# Mutating a minibinder against a DAC domain-containing protein

The target was a DAC domain-containing protein from Pseudomonadota.

Target sequence: MQGLRELLYSVQSKAGPDFSGVGVLVCDEPENIPIYPLRPLSVPRAHTALDDYLAEISTLSSEFHDGFHVISTQGQLLKVAQYFSPPIVSSATIDYRRRFGGRYLAALFGSALSPVSMAGIASHGFGIALFRDGIEVHFEDTA

Starting binder sequence: DSFAEIYIKGEEILQFLEKNGVDVKPLAIFLEDLFEDRKVSKKQYNEQLELVKKHGTPEQYEFFANLKDDIKDFFQ

Folding the sequences together gives this model.
């Protein structure tokens, strides 16, 4: 939880005013979760710092700002810009009064998948949320 | 319909089509544009409506057809 939260906070901070949003899945088995590349070249590039790279690609001008990135439990970037299509979790608690987007729901439902250790999002105008086992386990308003 | 309900039903359609062997990548792109960018083209919408007509259930097609009014402000 702490590592992913700190990563998302750093990404949001470093992306600055052009920050669109970011979704991250912590998963060692990306072949065993329902993800699809959104772009033909949705592959990680060589990078020196993960938070710097994710901040660069999380801006409105980046073709990779959509979808989810996958990191290993060791912090390695395995996938970028994946459409994430998890099974709907009918038992999940959803507060329909909150303003959230598709990343929120995908992360909530996807965190129930056994290969997903944790899911997290940060979005402009929303904040940071973390999810585990189909439950929102952290939220902070960063607006 | 709330945004959450539209998301859930749209994803259920996508997963149904994929399970039946349909190439759902264009639909995934449409839904990503709809949910994250809140802007889609009428061309994208009509192409995915046709896909759902060909391969979905009548109920799924009716949902997708009625979606046009729910998202009319998102068309480019």
């Amino acid at each position: 939880m702490q590592g992913l939260r700190e990563l998302l906070y750093s990404v949001q901070s470093k992306a600055g005013p052009d920050f669109s949003g970011v979704g991250v899945l912590v998963c060692d088995e990306p072949e065993n979760i329902p993800i699809y590349p959104l772009r033909p070249l949705s592959v990680p590039r060589a990078h020196t710092a993960l938070d710097d790279y994710l901040a660069e690609i999380s801006t409105l001008s980046s073709e990779f700002h959509d979808g989810f990135h996958v990191i290993s439990t060791q912090g390695q970037l395995l996938k970028v810009a994946q459409y994430f299509s998890p099974p709907i979790v009918s038992s999940a608690t959803i507060d329909y009064r909150r303003r959230f987007g598709g990343r929120y729901l995908a992360a909530l439902f996807g965190s129930a998948l056994s290969p997903v250790s944790m899911a997290g999002i940060a979005s402009h105008g929303f904040g940071i949320a973390l999810f585990r086992d189909g439950i929102e386990v952290h939220f902070e308003d960063t607006a | 319909d709330s945004f959450a309900e539209i998301y859930i039903k749209g994803e259920e359609i996508l997963q149904f089509l994929e399970k039946n062997g349909v190439d759902v990548k264009p639909l995934a792109i449409f839904l990503e544009d709809l949910f994250e960018d809140r802007k889609v083209s009428k061309k994208q919408y009509n192409e995915q409506l046709e896909l759902v007509k060909k391969h979905g259930t009548p109920e799924q097609y009716e949902f997708f057809a009625n979606l046009k009014d729910d998202i009319k402000d998102f068309f480019q």

All structures and binding outcomes here were predicted by computer, not measured.

Step 1. The mutation was Q15I, in helix 1 of the binder. Q15 had hydrogen-bonded to the target's S85 side chain and to the backbone of S85 and P86. The variant was predicted to engage the target far less strongly than the starting design, which stayed as the baseline. It could not be placed reliably on the target, so its new contacts were unknown. An isoleucine side chain cannot form hydrogen bonds, and losing the grip on that target loop was the likely cost.

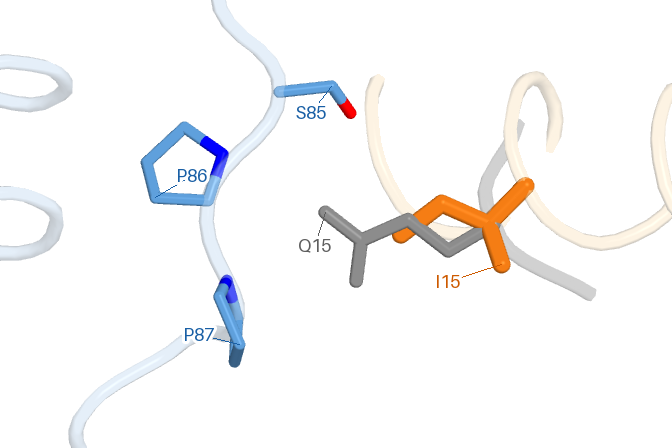
Q15I near target S85, P86 and P87, with the old side chain in gray, the new one in orange and the target's residues in blue. The close-ups each come from a single predicted structure, whose polar contacts are dashed; only those that persist from model to model count as bonds in the text.

Step 2. A4V changed a helix 1 alanine that rested against the target's Y96 and F100. Predicted engagement intensified, and the variant became the baseline. V4 touched the same aromatic rings, probably filling the space beside them more fully. Elsewhere, binder L31 came against target Y83, while binder Y7 and I8 stopped packing against target A106 and F109, respectively.

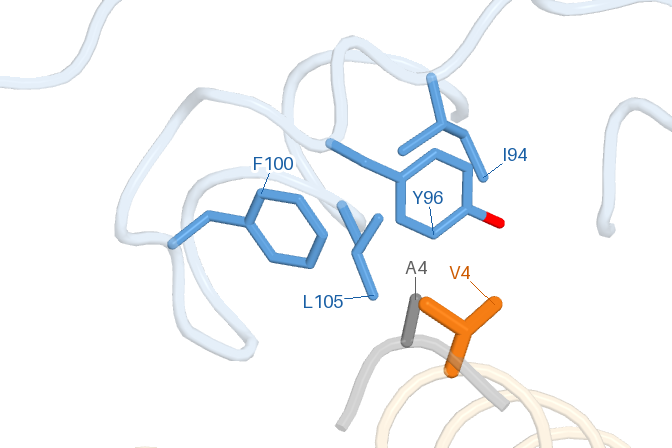
A4V with target I94, Y96, F100 and L105.

Step 3. Q15M and E18M in helix 1 were combined with K25R in helix 2. Q15 had hydrogen-bonded to target S85 and P86, E18 had leaned on target Y36, and K25 on target P37. Predicted binding strength seemed far lower than for the baseline. M18 still met Y36, but M15 only grazed target Y36 and S85, and R25 hardly reached target P37 and P40. Other contacts shifted too, including a new salt bridge from binder R38 to target D66. The missing Q15 hydrogen bonds were the obvious suspect after step 1, although the other mutations may have contributed.

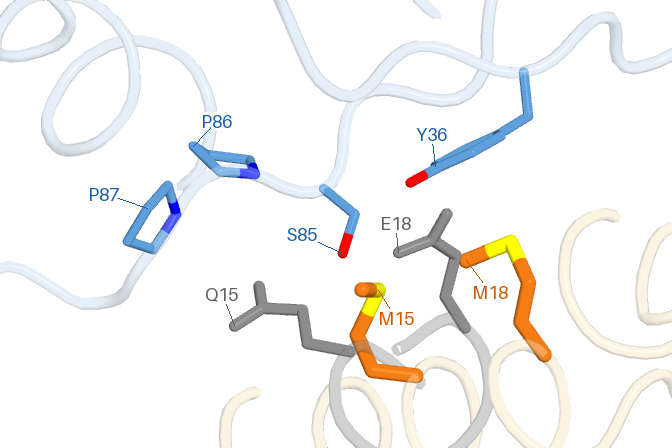
Q15M and E18M with target Y36, S85, P86 and P87.

Step 4. F3Q replaced a ring near the start of helix 1 that lay across target F100, G101, G102 and L105. As modelled, this variant engaged the target less strongly than the baseline did. Q3 made a hydrogen bond to the F100 backbone but gave up the packing. A polar contact apparently could not make up for a broad nonpolar face lying against this patch.

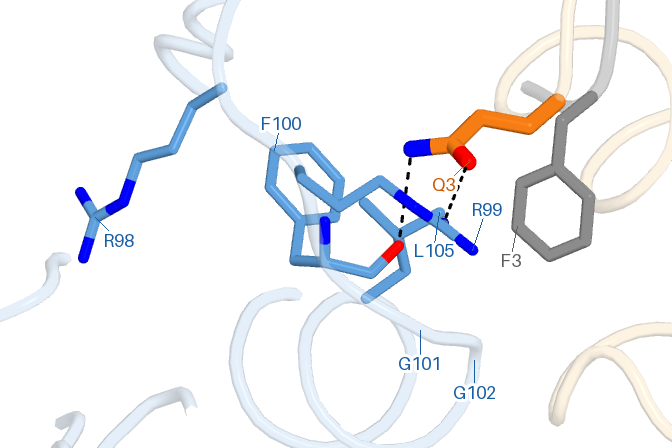
F3Q with target R98, R99, F100, G101, G102 and L105.

Step 5. This step combined V4I, E36F and D37A. V4 had touched target Y96 and F100. E36, in helix 2, had hydrogen-bonded to the backbone of target G102 and R103 and formed a salt bridge with R103, while D37, in the following loop, had sat near the like-charged target D66. Engagement was predicted to fade sharply. I4 kept its partners, A37 had no lasting contact, and F36 lay against G102 and R103 without the polar bonds. Losing a carboxylate that suited both the backbone and the arginine probably mattered most, though E36F was not tested alone.

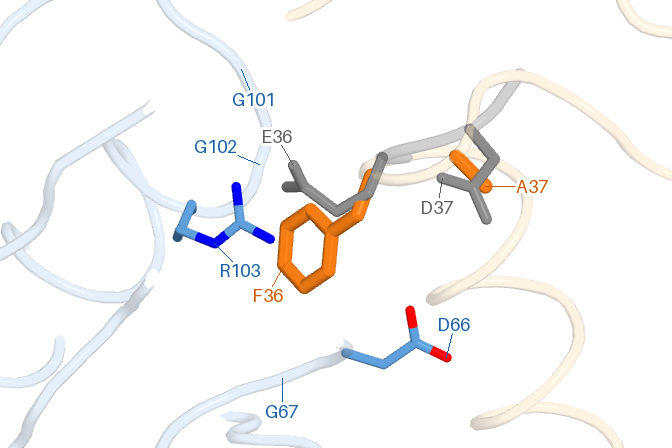
E36F and D37A with target D66, G67, G101, G102 and R103.

Step 6. L14F altered a helix 1 leucine that sat against target Y36 and Y83. Computed binding strength seemed higher than for the baseline, so L14F was carried forward alongside A4V. F14 kept both tyrosines and also reached target S85. Binder F35 gained a backbone-to-backbone hydrogen bond with target G102, while binder V24 lost contact with Y36. The larger, flat ring likely covered these tyrosine-bearing strands better than leucine had.

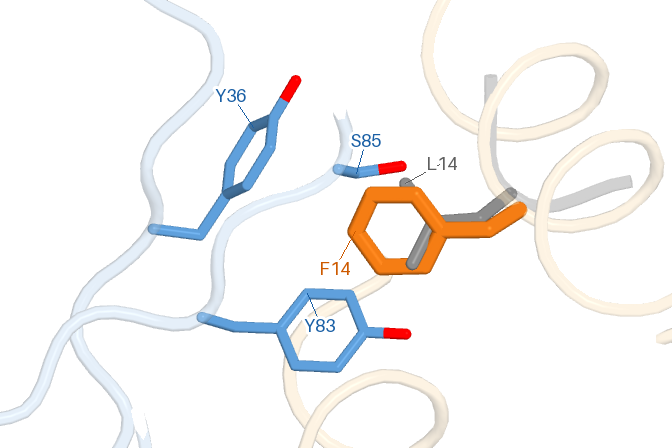
L14F with target Y36, Y83 and S85.

Step 7. F14I revisited that position, where the ring now spanned target Y36, Y83 and S85. The variant was predicted to engage the target far less strongly than the baseline did. I14 only brushed those residues, and the hydrogen bonds from binder Q15 to the S85 side chain and from binder F35 to target G102 disappeared. Leucine, phenylalanine and isoleucine are all hydrophobic, so reach and shape seemed to decide the matter. Isoleucine branches close to the backbone and probably fell short of the tyrosines.

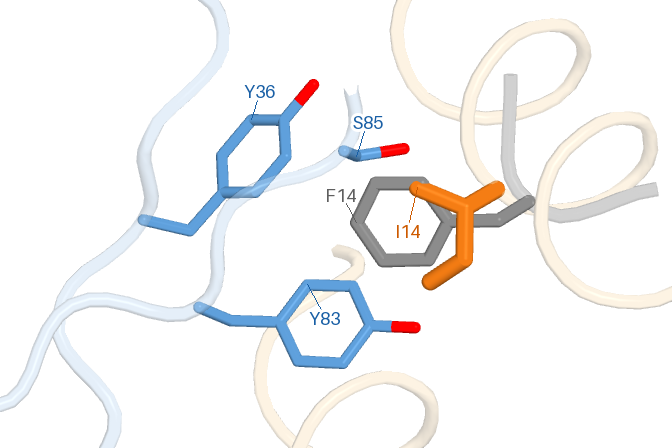
F14I with target Y36, Y83 and S85.

Step 8. K25S shortened a helix 2 lysine that by now only skimmed target P37. Predicted engagement remained about steady, and the baseline was kept. S25 made no persistent contact, which suggested that the lysine's glancing touch had been worth little.

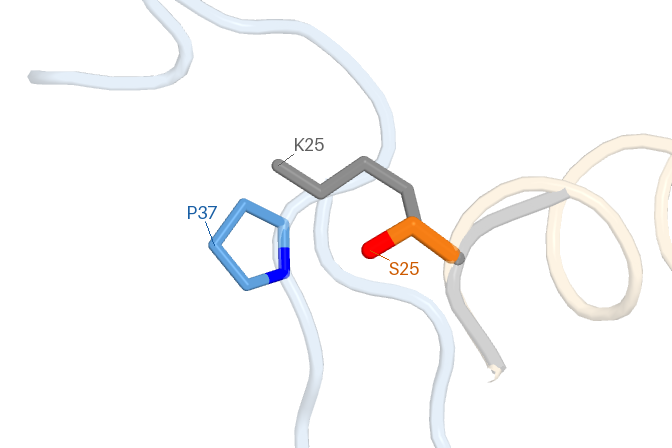
K25S with target P37.

Step 9. Y7A, Q15S and E36W were made together. Y7, in helix 1, had nestled against target G102, L105 and F109 and hydrogen-bonded to the A106 backbone. Q15 had bonded to target S85 and P86, and E36 to target G102 and R103. Modelled binding strength seemed far lower than for the baseline. No dependable arrangement of the complex emerged, so there were no new contacts to read. Removing aromatic packing and polar anchors at once was a plausible cause, but the blame could not be divided.

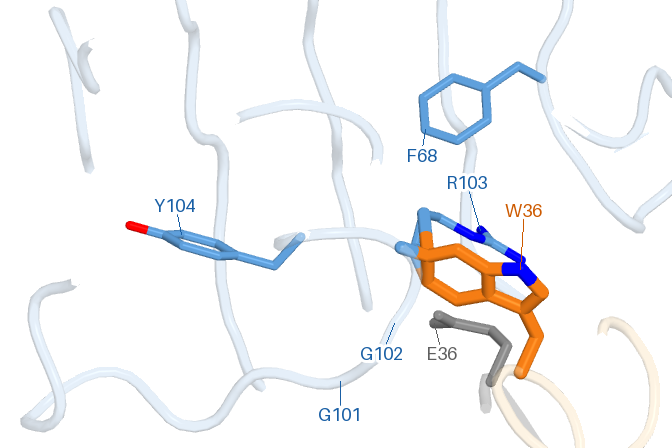
E36W with target F68, G101, G102, R103 and Y104.

Step 10. The mutations were E18S, L31V and E32Q. E18 had touched target Y36 and L31, in helix 2, target Y83. Its neighbour E32 had fitted against target L38, D66 and Y83 and hydrogen-bonded to the G67 backbone, despite sharing D66's charge. In the prediction, this variant engaged the target far less strongly than the baseline did. S18 hydrogen-bonded to Y36 and V31 still met Y83, but Q32 kept only its contact with D66, and binder F35 lost its bond to target G102. The glutamate's fit may have been worth more than relief from charge repulsion, although E32Q was not isolated.

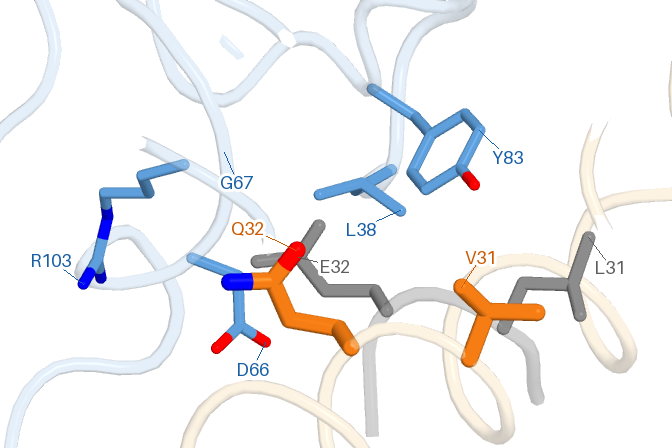
E32Q and L31V with target L38, D66, G67, Y83 and R103.

Step 11. I29V trimmed a helix 2 residue in faint contact with target L38 and R39. Engagement was expected to hold roughly steady, and the mutation was not kept. V29 brushed the same residues just as lightly, so the missing methyl group had probably contributed little.

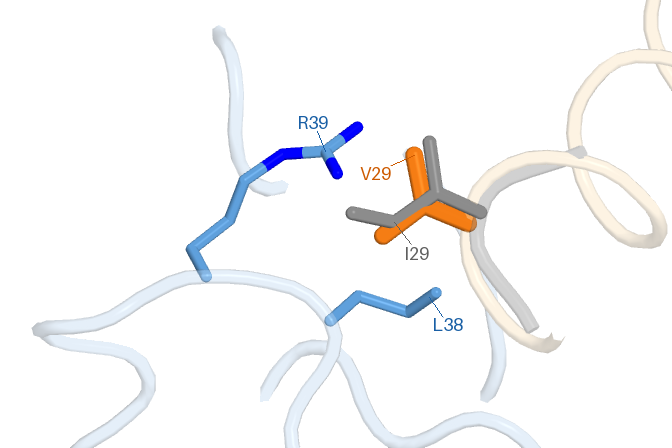
I29V with target L38 and R39.

Step 12. N66E put a negative charge in binder helix 4, where the asparagine had no regular contact with the target. Predicted binding strength seemed level with the baseline, which stayed in place. E66 also stood clear of the target, the likely reason for the neutral result. Binder Y7 regained its packing against target A106 without evident benefit.

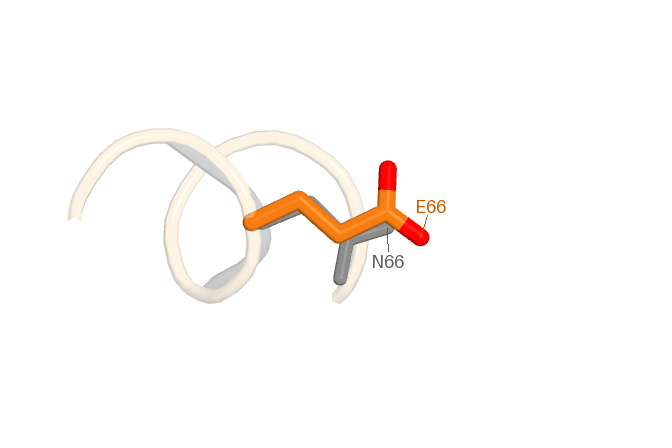
N66E, with no target residue near enough to be drawn.

Step 13. E11Q, E12L and E18A replaced glutamates along helix 1. E11 had hydrogen-bonded to target Y83 and S85 and leaned on Y83, E12 had lacked a stable partner, and E18 had touched target Y36. This variant was computed to engage the target more strongly than the baseline did, and all three mutations were carried forward. Q11 kept the old contacts, added packing against S85 and hydrogen-bonded to the backbone of target F84. L12 reached target I88, and A18 still touched Y36. Binder R38 also formed a salt bridge with target D66. An amide can donate a hydrogen bond where a carboxylate cannot, and leucine suits a nonpolar neighbour like I88. Either could have helped, as could the reduced negative charge, but the credit belonged to the set.

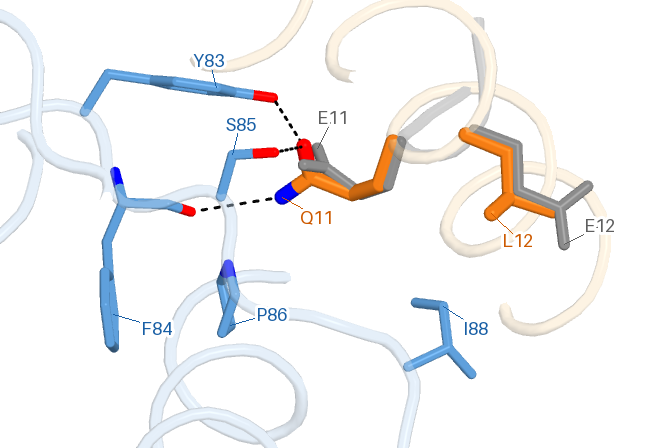
E11Q and E12L with target Y83, F84, S85, P86 and I88.

Step 14. K25S was tried on the new baseline, where the lysine still only grazed target P37. Modelled engagement remained about steady, and the lysine was retained. S25 again had no lasting contact, supporting the inference from step 8 that this side chain added little.

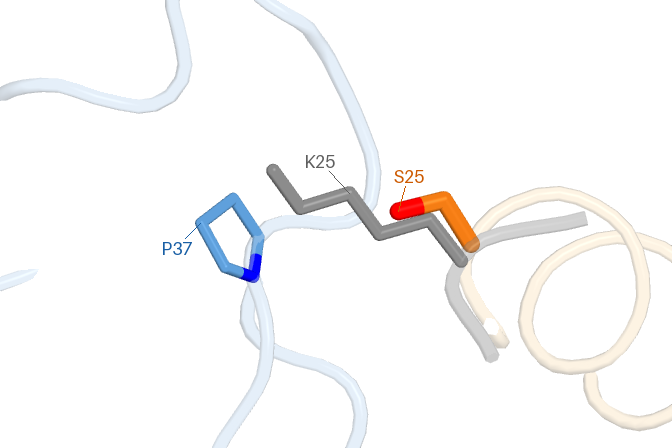
K25S with target P37.

Step 15. D1M changed the binder's first residue, which lay in a loop with no consistent target contact. Computed binding strength seemed level with the baseline, and the mutation was not adopted. M1 found no partner either, so the added hydrophobic surface presumably had nothing to bury itself against.

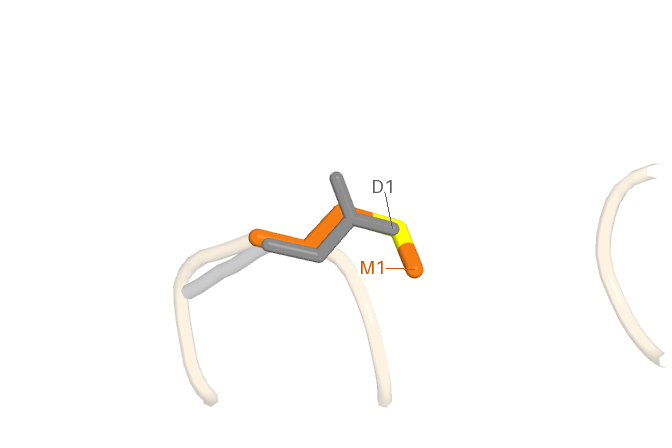
D1M, with no target residue within drawing range.

Step 16. Y7V replaced the tyrosine that lay against target G102, L105, A106 and F109 and hydrogen-bonded to the A106 backbone. The variant was predicted to engage the target less strongly than the baseline did. V7 reached only L105. Binder V4 and I8 picked up L105 and F109, respectively, while binder F3 lost L105. Those shifts apparently could not replace a long aromatic side chain that both covered the target helix and bonded to it.

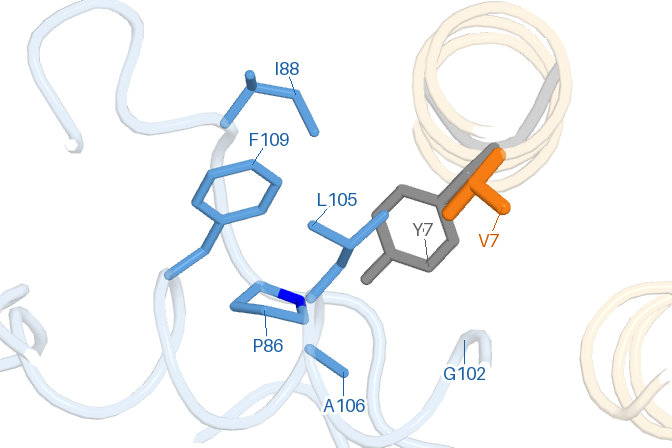
Y7V with target P86, I88, G102, L105, A106 and F109.

Step 17. Q15D, L31I and E32Q came together. Q15 had bonded to target S85 and P86, L31 had touched target Y83, and E32 had contacted target L38, D66, G67 and Y83. Predicted engagement faded sharply. D15 kept a hydrogen bond to the S85 side chain but lost those to the backbone, I31 still met Y83, and Q32 again held only D66. Binder Y7 also let go of target A106. Aspartate is shorter than glutamine and lacks its donor group, which probably explained the lost bonds at position 15. The pattern echoed steps 1 and 10, without showing which mutation cost more.

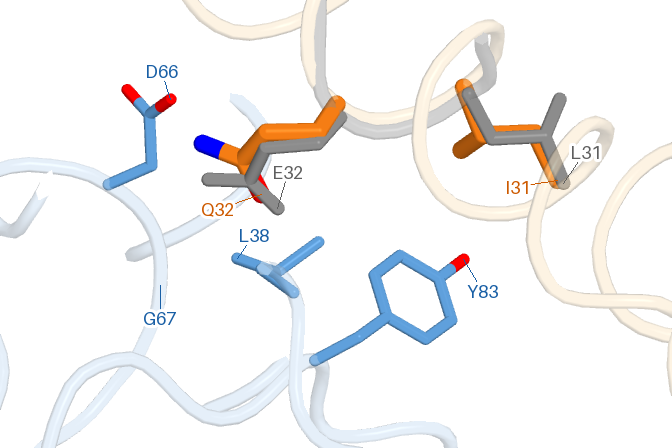
E32Q and L31I with target L38, D66, G67 and Y83.

Step 18. D33G removed a helix 2 aspartate that sat near the like-charged target D66. Predicted binding strength seemed level with the baseline, so D33 stayed. G33 had no sustained target contact. The repulsion may have been mild, or glycine's poor fit in a helix may have offset any relief; the contacts did not settle it.

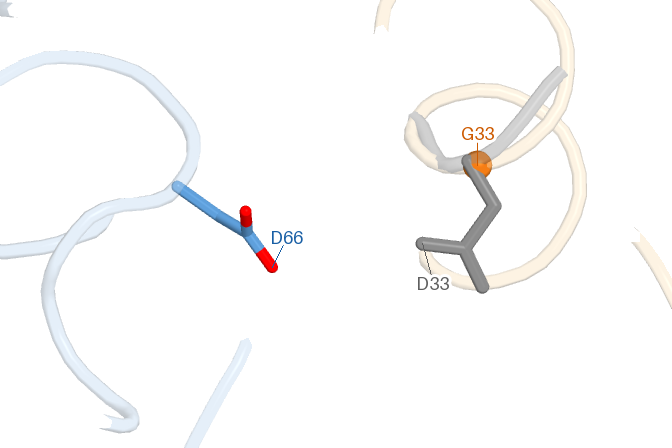
D33G with target D66.

The best design overall came from step 13 and carried A4V, E11Q, E12L, L14F and E18A. It was predicted to bind far more strongly than the starting design, and its interface was modelled with confidence.

Final binder sequence: DSFVEIYIKGQLIFQFLAKNGVDVKPLAIFLEDLFEDRKVSKKQYNEQLELVKKHGTPEQYEFFANLKDDIKDFFQ

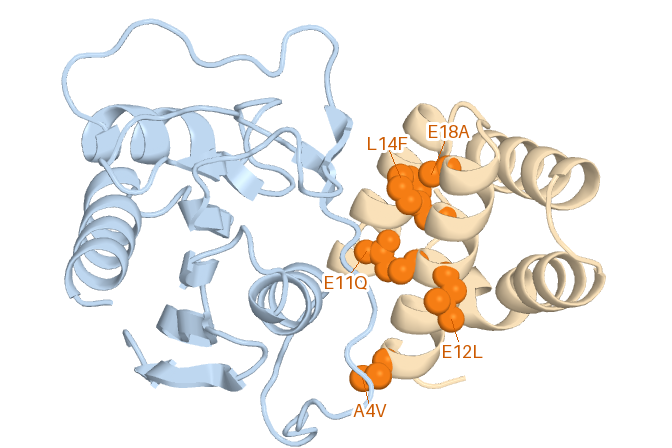
The whole final complex, with the target in pale blue, the binder in pale orange and the side chains that differ from the start as orange spheres.

For packing, the predictions favored aromatic side chains along binder helix 1: F3 against target F100, G101 and L105, Y7 along the target helix from G102 to F109, and F14 across target Y36, Y83 and S85. Every non-aromatic alternative tried at those positions fared worse. At binder position 4, valine was preferred to alanine beside target Y96 and F100.

Among polar contacts, they favored side chains that reached the target's backbone. Binder Q15, bonded to target S85 and P86, was the clearest case, since every variant that replaced it fared far worse. Binder E32 at target G67 and binder E36 at target G102 and R103 also looked worth keeping, though that evidence came only from combined mutations. Binder Q11, L12 and A18 were favored as a group, providing an amide beside target F84, a hydrophobic side chain at target I88 and a small residue at target Y36.

Single mutations at binder positions 1, 25, 29, 33 and 66 made little predicted difference. The changes to avoid were shrinking the aromatic residues, trading backbone-binding side chains for hydrophobic ones, and neutralizing an acid near target D66 without first checking what else it held.